Substitutions in a minibinder against a bacterial aldolase

The binder covered a patch of loops and strands on bacterial 4-hydroxy-4-methyl-2-oxoglutarate aldolase, where leucines lie among glycines, arginines and other polar residues. All structures and binding outcomes described here were computational estimates, and none was measured.

Target sequence: MNSMPDFSTCDLCDAHKSDTTGAFRVLPPMFRDFGGLQRFAGPVVTVQCLDDNSLVKAAVESVGEGRVLVVDGGASLRRALLGGTLGAAAANNGWAGVLIDGCVRDAAELAVCQTGIRALGLMPLPTERRQQGLRDLVVRIQGVWVRPGDWLYADEDGTVIADRPLHAA

Starting binder, 87 residues: SMREYVRDILEENVKTYRGPPTEAEYADIARFFDHMKRFAANLLENGKDEQAEEAFEVLEDYARRYHKDPGRALRELREAYEEGKAR

Modelled complex:
Amino acid sequence: MNSMPDFSTCDLCDAHKSDTTGAFRVLPPMFRDFGGLQRFAGPVVTVQCLDDNSLVKAAVESVGEGRVLVVDGGASLRRALLGGTLGAAAANNGWAGVLIDGCVRDAAELAVCQTGIRALGLMPLPTERRQQGLRDLVVRIQGVWVRPGDWLYADEDGTVIADRPLHAA
Amino acid sequence: SMREYVRDILEENVKTYRGPPTEAEYADIARFFDHMKRFAANLLENGKDEQAEEAFEVLEDYARRYHKDPGRALRELREAYEEGKAR
Repeated sequence: MNSMPDFSTCDLCDAHKSDTTGAFRVLPPMFRDFGGLQRFAGPVVTVQCLDDNSLVKAAVESVGEGRVLVVDGGASLRRALLGGTLGAAAANNGWAGVLIDGCVRDAAELAVCQTGIRALGLMPLPTERRQQGLRDLVVRIQGVWVRPGDWLYADEDGTVIADRPLHAA
Repeated sequence: SMREYVRDILEENVKTYRGPPTEAEYADIARFFDHMKRFAANLLENGKDEQAEEAFEVLEDYARRYHKDPGRALRELREAYEEGKAR
């Protein structure tokens, strides 16, 4: 049983608001909460994809180890990159959360998944799977750089990214 | 290949058009073009130069063939390319 780190995105912002290096970043308020956990944090794994959720599926079906999957779907609203089955897989495999720069589907099923799920909105059309995409690239999410190994913190007030863990040990 | 992947994705929706794009279809073309442009620029930013060049070439052809305002679209591609190279 892994306990969630103790944090508040507001407190993290208060502590790091003078940063000029880019080590601390705040995502713009574009992401809606769809999952069963409103608060989640962990080391970041990235996927970049082009209307193809093959690598999203592969990631959430593997052991999460308390990591957060950040999916750069390019803010595409055309297809859902994750639905109820993959949301359940993320929860069951120990992902702390999934943040998607794109759409999801199966809202009722996602809401009961014991993991964080954030996305731009709902879209009932799924992707096709062409086994395409790239993993572990540096991505740009709503204009904000997100790198593999960054830490993501999400709560009711928003989402912040740092180049290292910021929560108390 | 990246060229085939990008071409397949881009052509998926245009194959269903029954004539010149409608206003709704042009809006869809523009949104999709934006998505693909950001995808290609990110490849450059990650040092995937060969794959990025393939993606930009397909996008250029797509803009010329389908975009409502091809001149603007091509300028935006050039800007995205230069920004991706600079990073």

Each mutant was made from the best design so far, initially the starting binder. The first carried E12→K, replacing a helix 1 glutamate that formed a salt bridge with target R79 and lay near target E128. With this substitution, binding was expected to decrease. The mutant could not be placed reliably, but a lysine would probably repel R79.

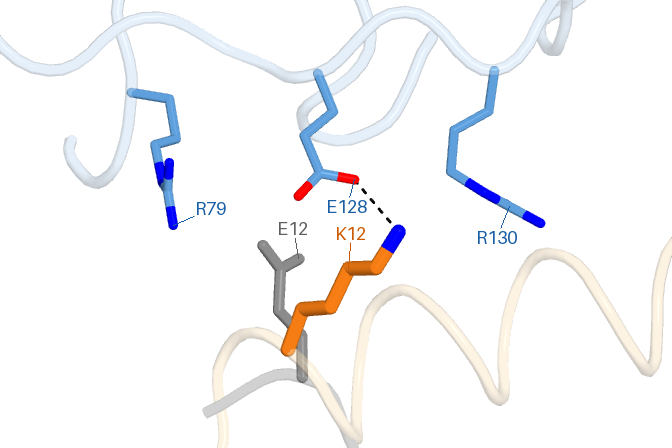
E12→K, with the old side chain gray, the new one orange, and target R79, E128 and R130 blue. Only one of the repeated predictions is pictured each time, with dashes for its possible hydrogen bonds; the text counts only contacts that most of the models share.

Y5→P + N42→M changed both contacting helices. Binder Y5 had touched target L50 and Q132 and hydrogen-bonded to the L50 backbone, while binder N42 bonded to target Q48 and the V138 backbone. The complex was predicted to form far less readily, and its arrangement was uncertain. Neither replacement can keep those side-chain bonds, and proline may also distort helix 1, but the effects were not separated.

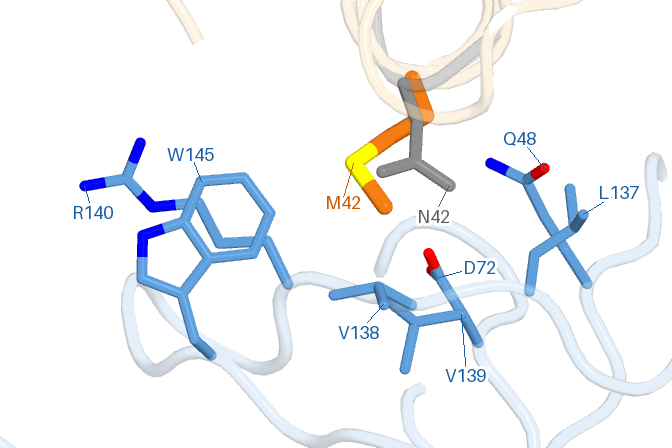
N42→M near target Q48, L137, V138 and W145.

Next came F32→R in helix 2, where the phenylalanine had rested against target R78. It hurt predicted binding. No dependable model of the complex emerged, though repulsion between the arginines was a likely cause.

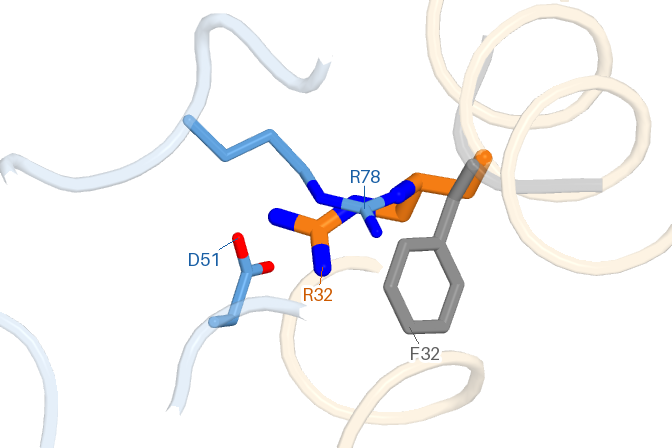
F32→R beside target D51 and R78.

Y5→F + F32→R again replaced the ring beside target R78, and also removed the hydroxyl that bonded to the backbone of target L50. Binding was expected to fall sharply, and the new contacts were unresolved. The drop exceeded that for F32→R alone, suggesting that the hydroxyl mattered.

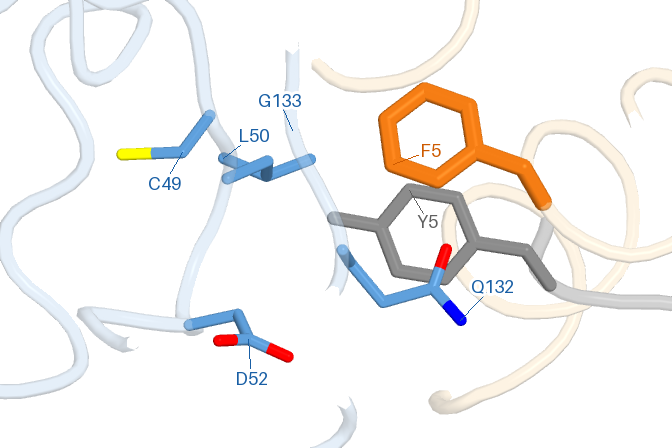
Y5→F near target L50, D52 and Q132.

F39→N replaced a helix 2 ring that lay against target Q48 and L50. The complex was predicted to form less readily. The binder had no clear placement, and a small polar amide probably could not cover the same surface.

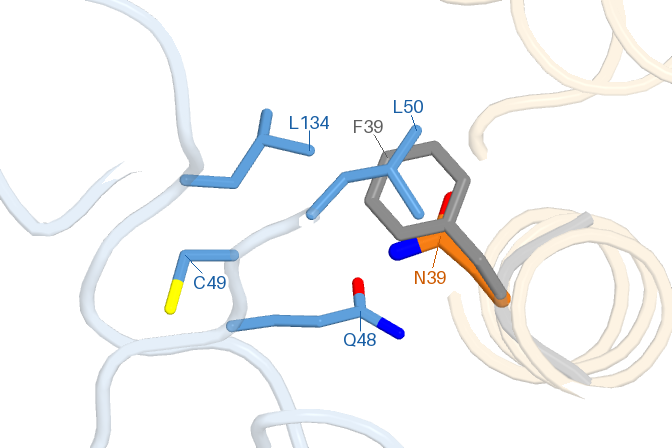
F39→N near target Q48, L50 and L134.

F32→D put a carboxylate in place of the ring against target R78. It greatly helped predicted binding, and this mutant became the best design so far. The aspartate formed a salt bridge with R78 and the binder shifted, bringing its Y5 against target D52, its H35 against target Q48, and its R31 near the like-charged R78. Charge pairing and the new seating probably both contributed.

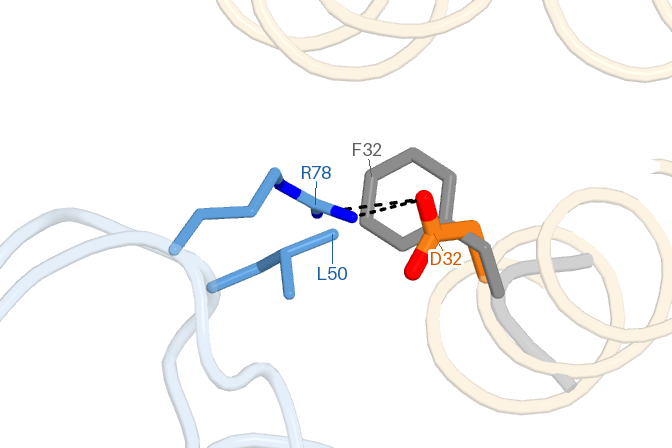
F32→D beside target L50 and R78.

With D32 carried forward, N13→E changed a helix 1 residue that also touched target R78. Binding was expected to decrease steeply relative to the best design so far. The glutamate kept that contact and added a salt bridge to R78, so the contacts did not explain the loss.

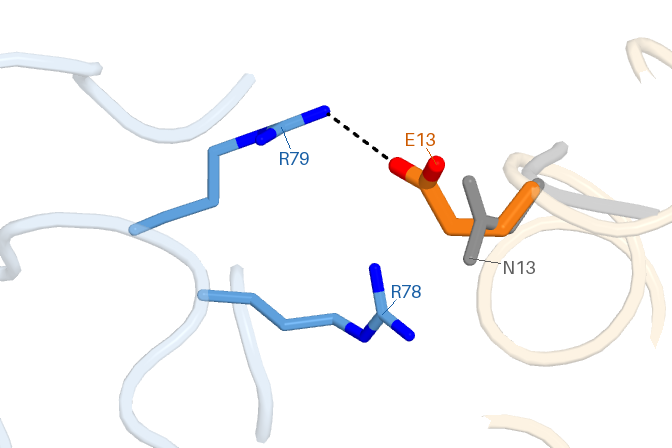
N13→E beside target R78 and R79.

L43→K replaced a helix 2 leucine that sat against target L134. The complex was predicted to form much less readily. The lysine still reached L134, but binder Y5 lost target D52, binder R38 lost target W145, and binder N42 lost its bond to target V138. A charge on this hydrophobic spot may have unsettled the wider interface.

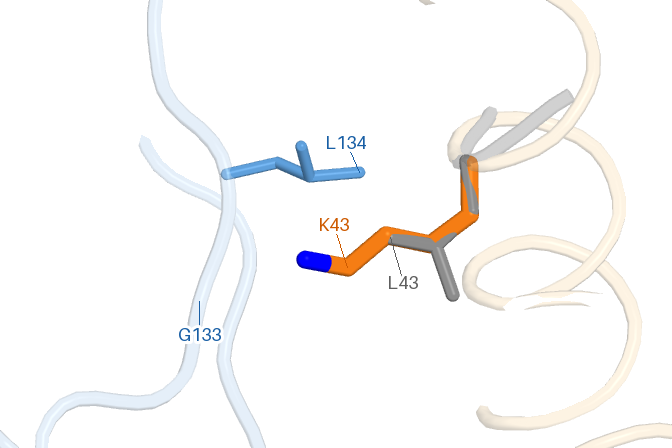
L43→K beside target G133 and L134.

F39→N was then tried in the D32 background, where the ring touched target Q48, G133 and L134. It badly hurt predicted binding. Again no trustworthy arrangement was found, consistent with a need for a large nonpolar group here.

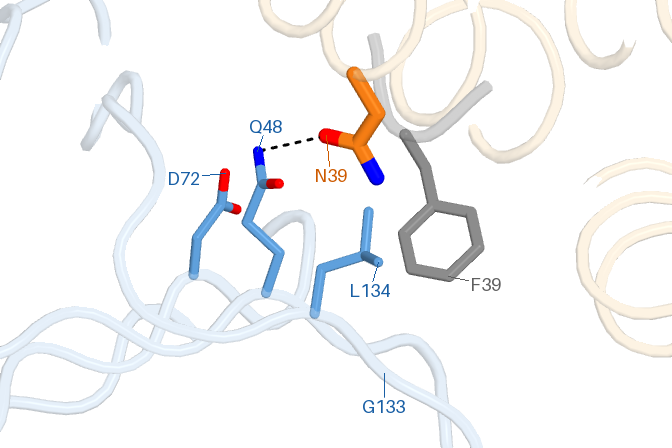
F39→N near target Q48, G133 and L134.

D32→E lengthened the side chain that paired with target R78. Binding was expected to drop a long way. The salt bridge survived, but binder H35 left target Q48 and moved its hydrogen bond from the backbone of target C49 to that of G74. The extra methylene probably changed how helix 2 sat, so charge alone seemed insufficient.

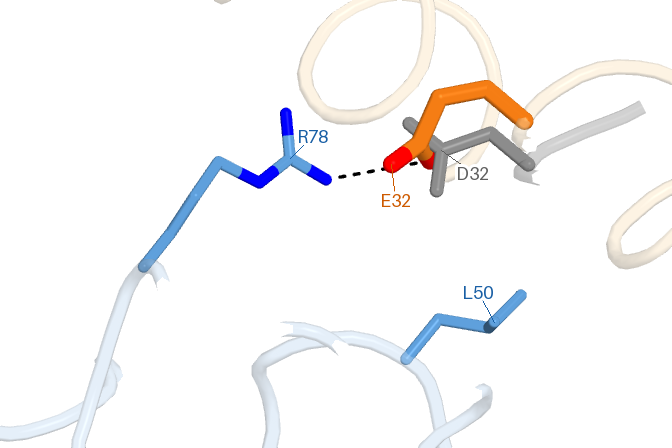
D32→E beside target L50 and R78.

D32→W + M36→W replaced the aspartate paired with target R78 and a helix 2 methionine touching target L50. The complex was predicted to form far less readily. Both tryptophans met L50, and W32 also touched target S76 and R78. Binder E12 picked up a salt bridge to R78, but binder H35 and R38 lost target D72 and W145, respectively. The missing aspartate, the added bulk or both may have been responsible.

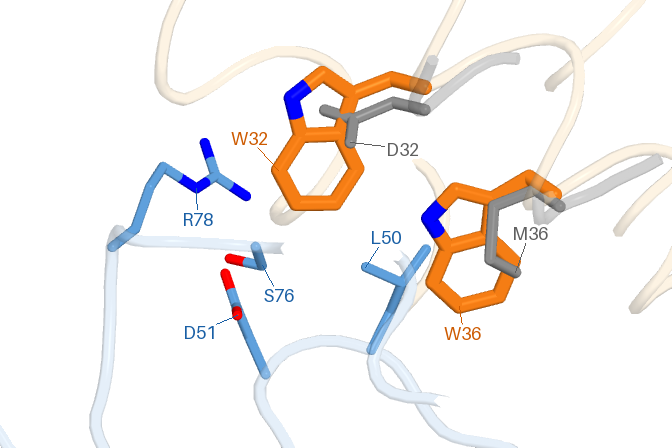
D32→W + M36→W near target L50, S76 and R78.

H35→F altered a helix 2 histidine that touched target Q48, L50, D72 and G74 and hydrogen-bonded to the C49 backbone. It hurt predicted binding. The phenylalanine filled the same site and also touched target G73, while binder Y5 lost target D52. Packing apparently did not make up for the missing hydrogen bond.

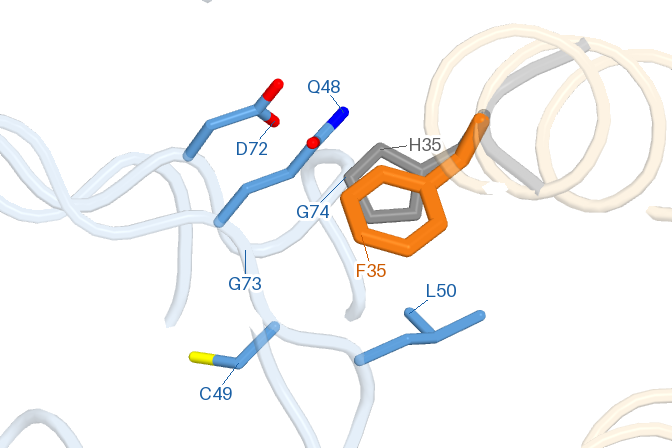
H35→F among target Q48, C49, L50, D72, G73 and G74.

Y5→F + F39→I changed the tyrosine that bonded to target L50 and touched D52 and Q132, along with the ring over target Q48, G133 and L134. Binding was expected to decrease greatly, and the binder could not be positioned with confidence. Losing either the hydroxyl or the flat ring could have contributed.

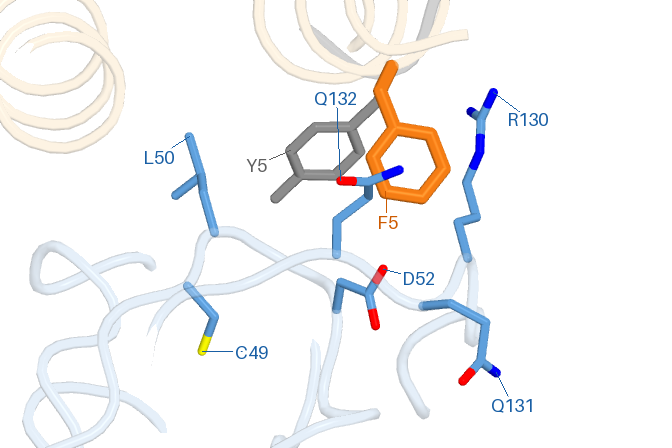
Y5→F near target L50, D52 and Q132.

N42→M, now alone, removed the amide that touched target L137 and bonded to target Q48 and the V138 backbone. The complex was predicted to form much less readily. The methionine settled against target V138 and W145, the binder shifted, and its Y5 lost the bond to target L50. The amide's hydrogen bonds had probably held the binder in register.

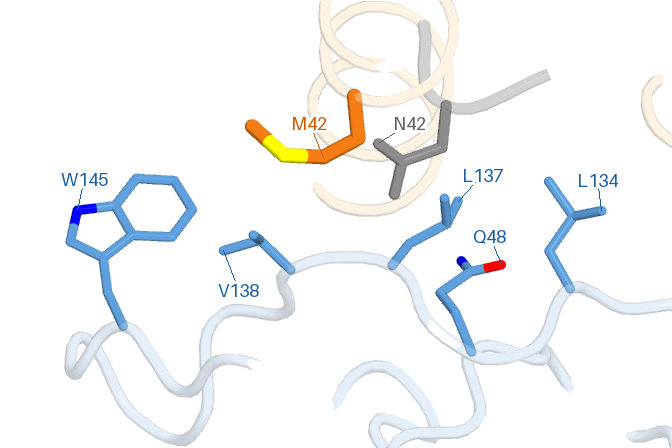
N42→M near target Q48, L137, V138 and W145.

N13→M + E45→R replaced the asparagine against target R78 and a helix 2 glutamate with no consistent target contact. The pair helped predicted binding, and this mutant became the best design so far. M13 lay against R78, R45 only grazed target L137 and V138, and binder E12 was no longer near the like-charged target D51. Methionine may suit the aliphatic stretch of R78, but neither substitution was tested alone.

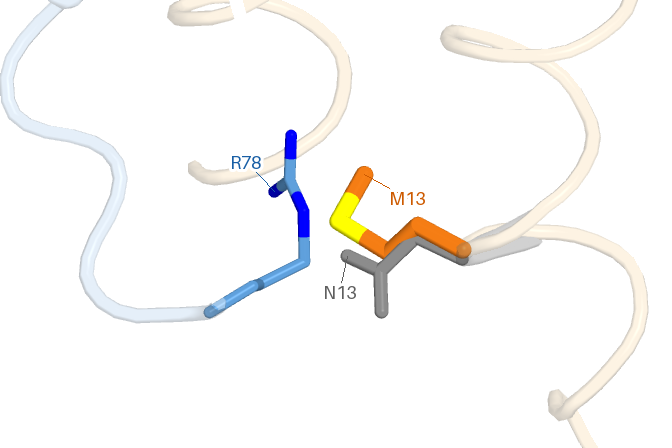
N13→M beside target R78.

In that background, I9→Y enlarged a helix 1 residue touching target L50. Binding was expected to stay about level. The tyrosine kept L50, reached target D51 and made a backbone hydrogen bond to target R78, while binder D8 lost packing against target R130 and binder H35 against target C49 and L50. Gains and losses may have cancelled, and I9 was retained.

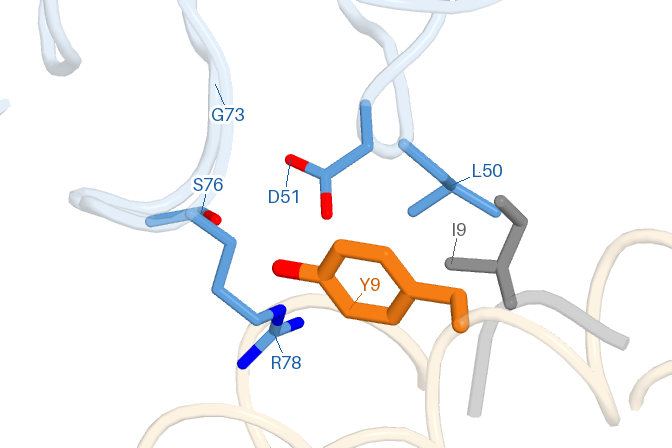
I9→Y near target L50, D51 and R78.

N46→A shortened a helix 2 residue lying against target L134 and L137. The complex was predicted to form about as readily. The alanine only brushed those leucines, while binder K48 came against L134, perhaps compensating. The substitution was not carried forward.

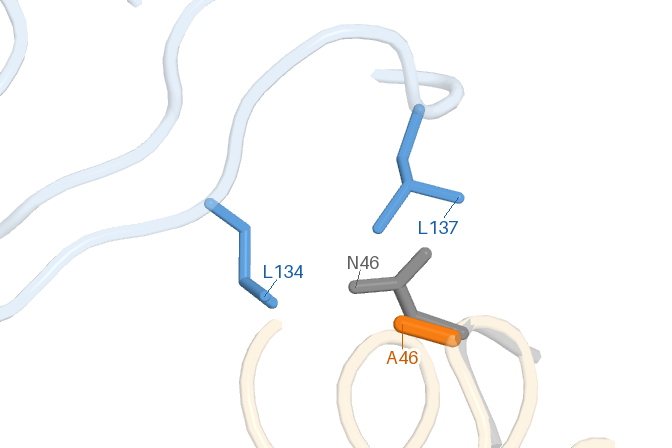
N46→A beside target L134 and L137.

The best design overall carried N13→M + F32→D + E45→R and was predicted to bind far better than the starting binder.

Final sequence: SMREYVRDILEEMVKTYRGPPTEAEYADIARDFDHMKRFAANLLRNGKDEQAEEAFEVLEDYARRYHKDPGRALRELREAYEEGKAR

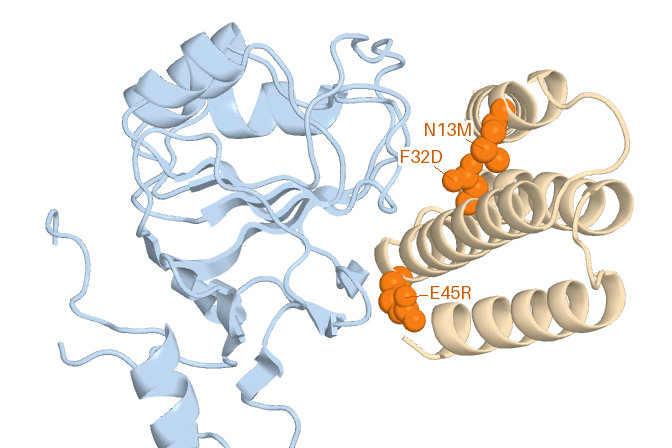
The final complex, with the target pale blue, the binder pale orange, and side chains that differ from the start as orange spheres.

The predictions favored a binder that combined precisely placed polar groups with nonpolar cover for the target's leucines. On helix 2, that meant a short acid at position 32 facing target R78, and H35 and N42 hydrogen-bonding to the target backbone. It also meant a large hydrophobic ring at 39 and a nonpolar side chain at 43, both over target L134. On helix 1, they favored the Y5 hydroxyl for the backbone of target L50 and an acid at 12 for target R79. Binder M13 and R45 were supported only as a pair, while position 9 tolerated tyrosine and 46 tolerated alanine.

The predictions disfavored positive charge at binder positions 12, 32 and 43, a small polar residue at 39, nonpolar replacements at 35 and 42, and tryptophans together at 32 and 36. A salt bridge to target R78 was not enough by itself: glutamate at either 13 or 32 made one, yet predicted binding fell sharply.